# Reading a minibinder's interface with a DUF1805 protein

The target is a DUF1805 domain-containing protein, possibly just one domain of it. Its binding site spans several strands, their neighbouring loops and a helical stretch.

Target sequence: MIEMKPLMLDGHQVTAISVQLPKTSLLMVTTEKGYIMCGALDVGLLNERLASRGIIAGRALGVRTIDQLLEAPLESVTFAAEEMGIVPGMRGKDAILAML

Starting minibinder, 93 residues: GKLSKKKRKLRIPWAFGINDKGGPSHASDLGKSKEFDSADDFYKLLKKAVEKSDASEKIKKEALEEYREVADEFIDFAKEFRKQGWEVIMDIV

All structures and binding effects here are computed predictions, and none is an experimental measurement. Each step mutates the parent, the best binder so far.

## The first strand and the second helix

Does L10F with P13K make the binder stick better? No, predicted binding worsens. In the parent, strand residue Leu10 rests on the target's Thr15, and loop residue Pro13 on its Met28, Tyr35 and Met37. The variant cannot be placed reliably. Lysine may suit that greasy patch poorly, but either mutation could be responsible.

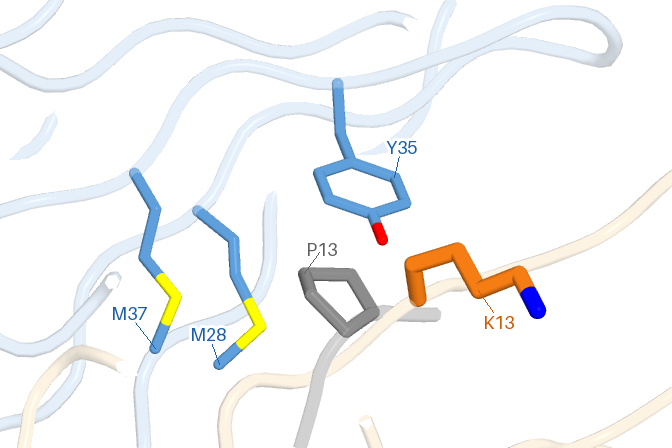
P13K laid onto the parent's pose, with the old side chain gray, the new one orange, and the target's Met28, Tyr35 and Met37 blue. These views use one predicted model apiece and draw its polar contacts as dashes; some don't hold up in repeat predictions, and the text doesn't count them.

Does R11G give the target a stronger partner? No, a weaker one is predicted. The binder's Arg11 hydrogen-bonds through its backbone to the target's Thr30 and lies against Glu32, Lys33 and Tyr35. With glycine, the pose becomes uncertain, perhaps because it removes the side chain and loosens the strand.

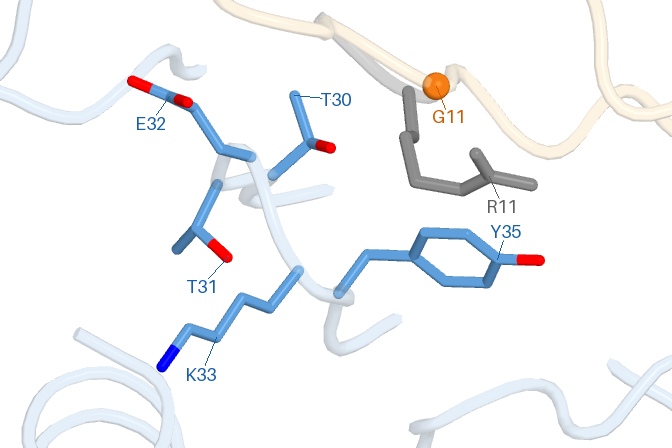
R11G laid onto the parent's pose, beside target residues Thr30, Glu32, Lys33 and Tyr35.

Is F77H better, worse or the same? Better, in the model. On the binder's second helix, Phe77 contacts the target's Met4. Histidine keeps that contact, reaches Ile2 and hydrogen-bonds to its backbone, so a ring with polar atoms seems to suit this strand. F77H is carried forward.

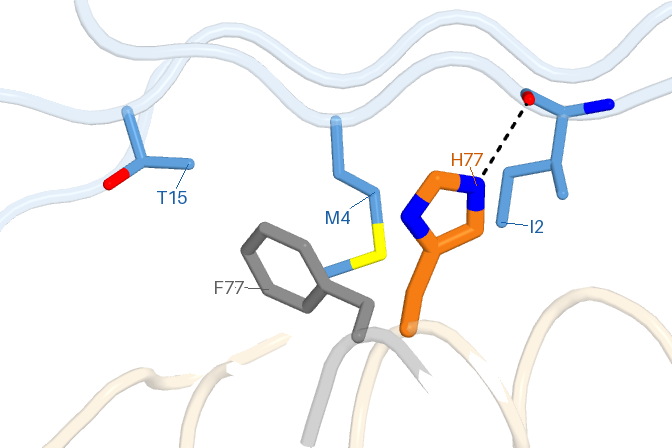
F77H with the target's Ile2, Met4 and Thr15.

Which binds more strongly, the parent or H26Y with E73L? The parent, by a wide predicted margin. Its loop residue His26 touches the target's Asp42, while helical Glu73 meets Met1 and Ile2 and hydrogen-bonds to the Ile2 backbone. No dependable pose emerges. Leucine offers no side-chain hydrogen bond and tyrosine adds bulk, but their effects cannot be separated.

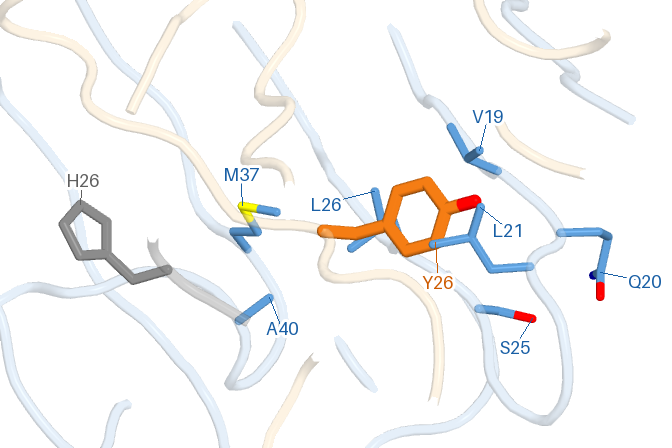
H26Y laid onto the parent's pose, near target residues including Leu21, Leu26, Met37 and Ala40.

Does I12H with E73I raise, lower or preserve binding? It sharply lowers predicted binding, leaving the placement unresolved. The binder's Ile12 sits on the target's Ile17, a nonpolar setting that may disfavor histidine. Glu73 again gives way to a hydrocarbon side chain, which makes its loss a suspect without isolating it.

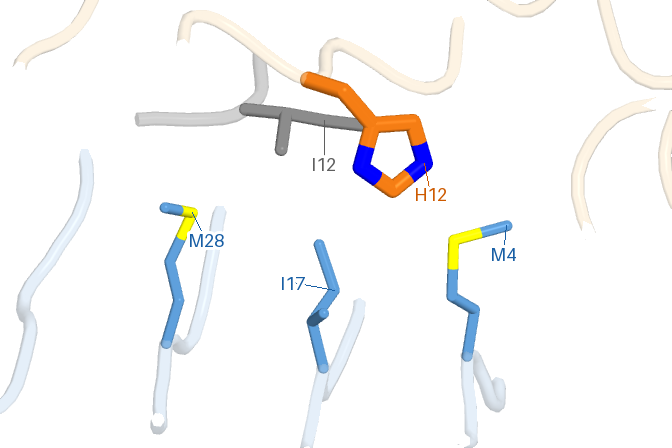
I12H with the target's Met4, Ile17 and Met28.

## The loops and their helical neighbour

Does P13Q with K32F improve the grip? No, the model makes it much worse and finds no convincing pose. The binder's Lys32, in a loop, only grazes the target's Arg53, whereas Pro13 covers Met28, Tyr35 and Met37. Losing proline's compact, rigid ring is a plausible cause, though phenylalanine may contribute.

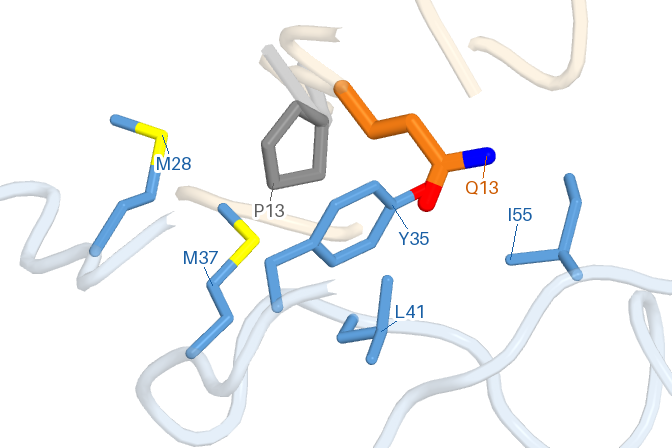
P13Q laid onto the parent's pose, near the target's Met28, Tyr35 and Met37.

Does K32E alone make a stronger partner? No, the prediction is about equivalent. The glutamate's backbone hydrogen-bonds to the target's Arg53, and the binder gains hydrogen bonds from Lys21 and His26. However, its Asp29 loses a salt bridge to the target's Arg49, and its Pro24 leaves Leu21. These shifts may cancel, and the parent stays.

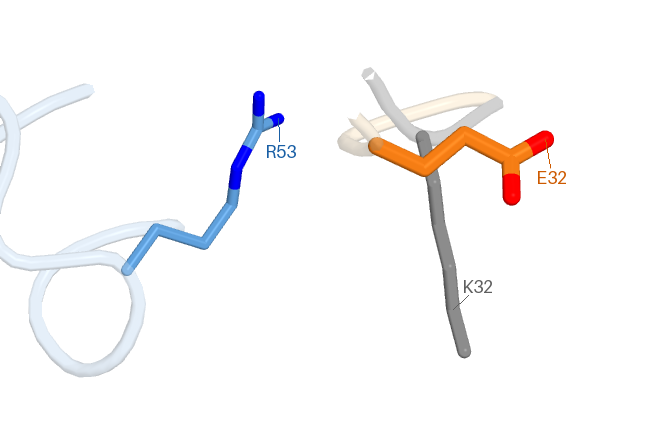
K32E beside the target's Arg53.

Is E66N with F74E better, worse or the same? Predicted binding is worse. On the second helix, Glu66 contacts the target's Pro22; asparagine adds Leu21 and a hydrogen bond to the Gln20 backbone. Position 74, though, trades a ring on the target's Met4 for a charged side chain on Ile2, probably a poor exchange. The hydrogen bond from the binder's His77 and the salt bridge from its Asp29 also disappear.

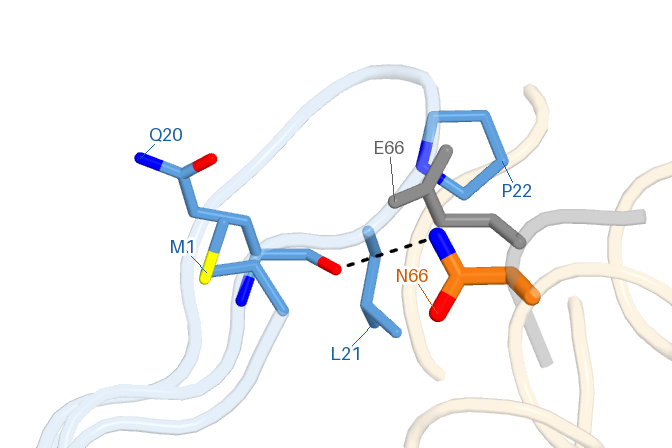
E66N with the target's Met1, Gln20, Leu21 and Pro22.

How does I12V with A15P rank against the parent? The variant appears far stronger in the model. Valine keeps the strand's contact with the target's Ile17, while proline adds Met37 to the Ala40 contact that alanine makes. The binder's Ser28 also gains the target's Leu50 and Arg53. Proline may stiffen its loop, but the credit belongs to the pair, and both are carried forward.

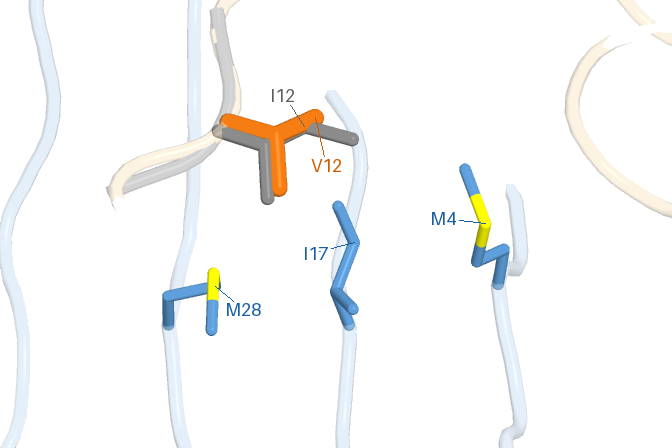
I12V with the target's Met4, Ile17 and Met28.

Consider L10A with F74Y: does binding rise, fall or hold? It is predicted to rise. The binder's Leu10 contacts the target's Thr15 and Thr30, whereas alanine just brushes Thr15. Tyr74 keeps phenylalanine's contact with Met4 and adds Ile2. The binder's Val12 now reaches Met4 too, although its Arg8 loses a salt bridge to the target's Glu32. Broader nonpolar coverage may outweigh the losses, and both mutations join the parent.

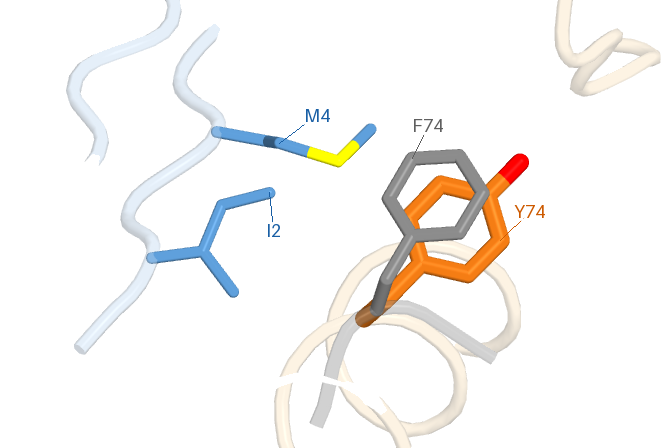
F74Y with the target's Ile2 and Met4.

Does E66A help the binder stick? No, predicted binding becomes much worse, with no settled pose. The parent's Glu66 lies against the target's Leu21 and Pro22. Asparagine also reaches both in the earlier pair, so alanine's methyl group may simply be too short.

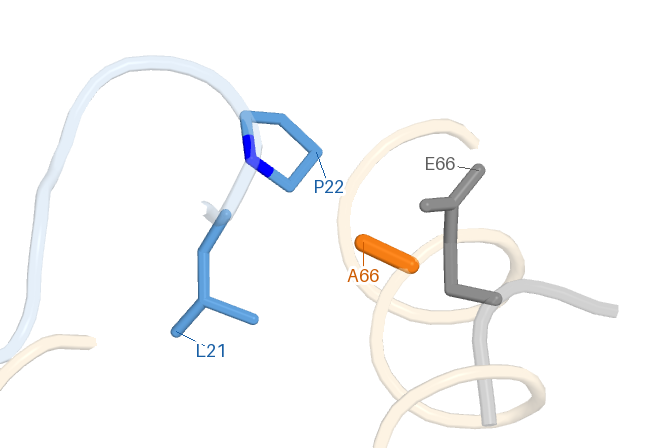
E66A beside the target's Leu21 and Pro22.

## Along the target's strands

Does R8N with V12L offer a stronger partner? No, the model gives a far weaker one and cannot position it with confidence. The binder's loop residue Arg8 only skims the target's Gln13 and Glu32, while Val12 nestles against Met4 and Ile17. Leucine branches farther from the backbone than valine or isoleucine and may fit badly, though R8N could also matter.

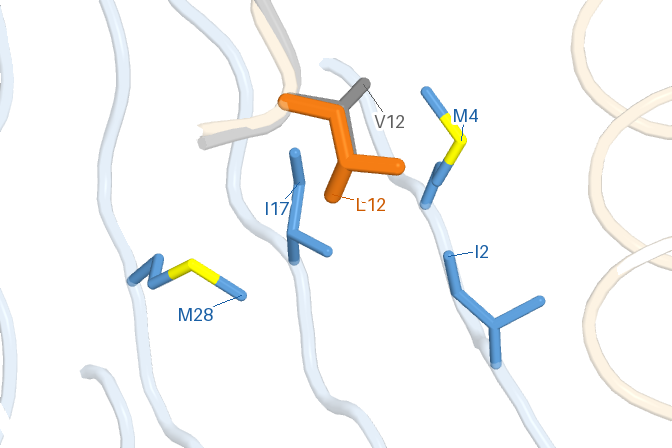
V12L with the target's Ile2, Met4, Ile17 and Met28.

Is K9Y better, worse or the same? Worse, by prediction. In the first strand, Lys9 leans on the target's Glu32 and hydrogen-bonds to it through the backbone. Tyrosine keeps the bond but loses the packing, although the binder's Pro13 gains Met37. A flexible, positive side chain probably suits this acidic neighbour better.

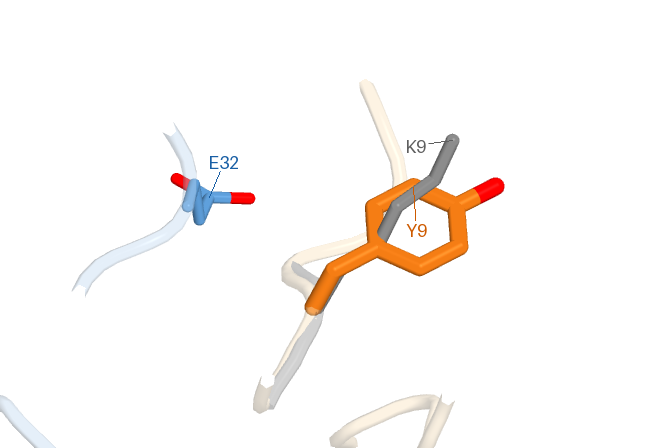
K9Y beside the target's Glu32.

Which binds more strongly, Y67W or the parent? The parent is expected to, by far. Its helical Tyr67 rests on the target's Leu21, and tryptophan yields no trustworthy pose. The larger ring system may not fit there.

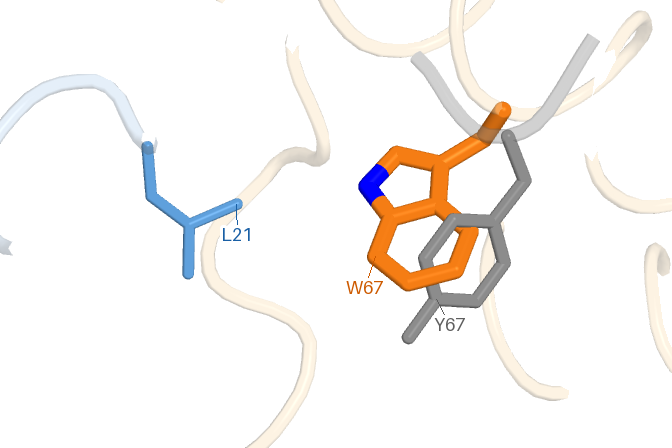
Y67W beside the target's Leu21.

Does W86N raise, lower or preserve binding? It greatly lowers computed binding and leaves the pose in doubt. The binder's loop residue Trp86 lies against the target's Gln13. Small, polar asparagine cannot offer the same broad surface, and the ring may also support the binder's own fold.

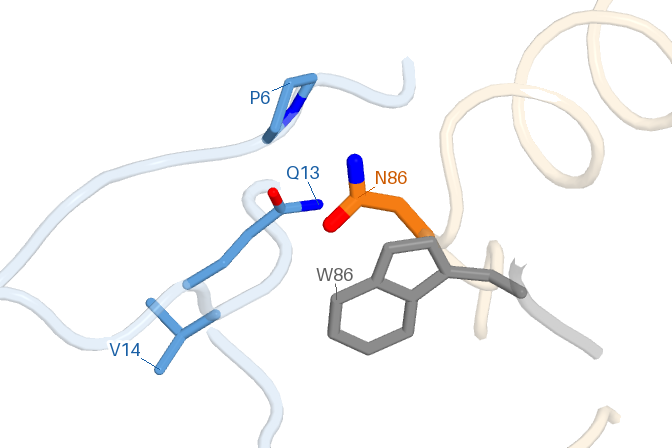
W86N laid onto the parent's pose, near the target's Pro6, Gln13 and Val14.

Does V88I make the binder stick better? No, predicted binding is far worse, without a credible placement. In the binder's fourth strand, Val88 has only glancing contact with the target's Met4, which does not explain so large an effect.

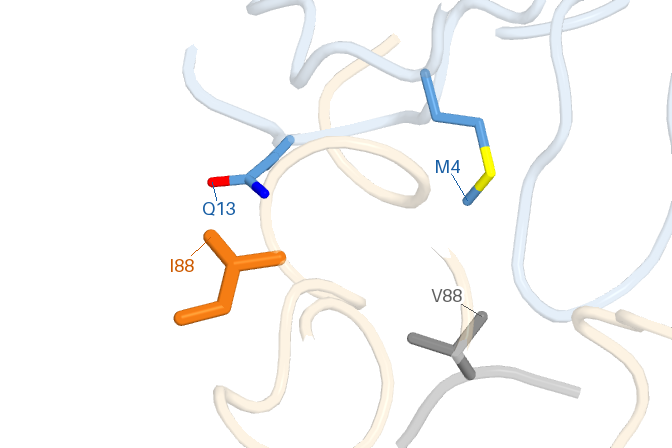
V88I with the target's Met4 and Gln13.

## The interface as a whole

The best design carries L10A, I12V, A15P, F74Y and F77H. It is predicted to bind far better than the start, with a confidently modelled interface.

Its sequence: GKLSKKKRKARVPWPFGINDKGGPSHASDLGKSKEFDSADDFYKLLKKAVEKSDASEKIKKEALEEYREVADEYIDHAKEFRKQGWEVIMDIV

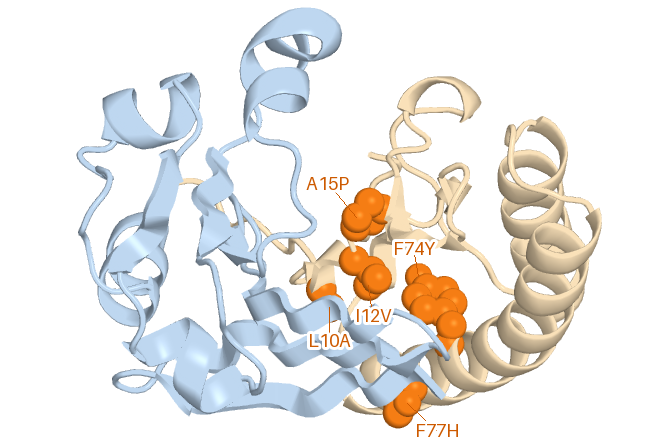
The final complex, with the target pale blue, the binder pale orange and the side chains that differ from the start as orange spheres.

The predictions favor covering the target's nonpolar strand surface with closely fitting side chains. Binder Val12 meets Met4 and Ile17, while Pro13, Trp14 and Pro15 spread over Val19, Leu26, Met28, Tyr35 and Met37. Beside the target's Glu32, the long, positive Lys9 and Arg11 are preferred.

On the binder's second helix, the predictions favor rings at 74 and 77 over the target's Ile2 and Met4, with histidine and Glu73 hydrogen-bonding to the Ile2 backbone. Near the target's Leu21, they favor a side chain longer than alanine at 66 and tyrosine at 67.

They disfavor extra bulk at binder positions 67 and 88, an aromatic ring at 9, and trimming Arg11, Glu66 or Trp86. Replacing Pro13 or Glu73, or putting charge at 74, also looks risky, though that evidence comes only from paired mutations.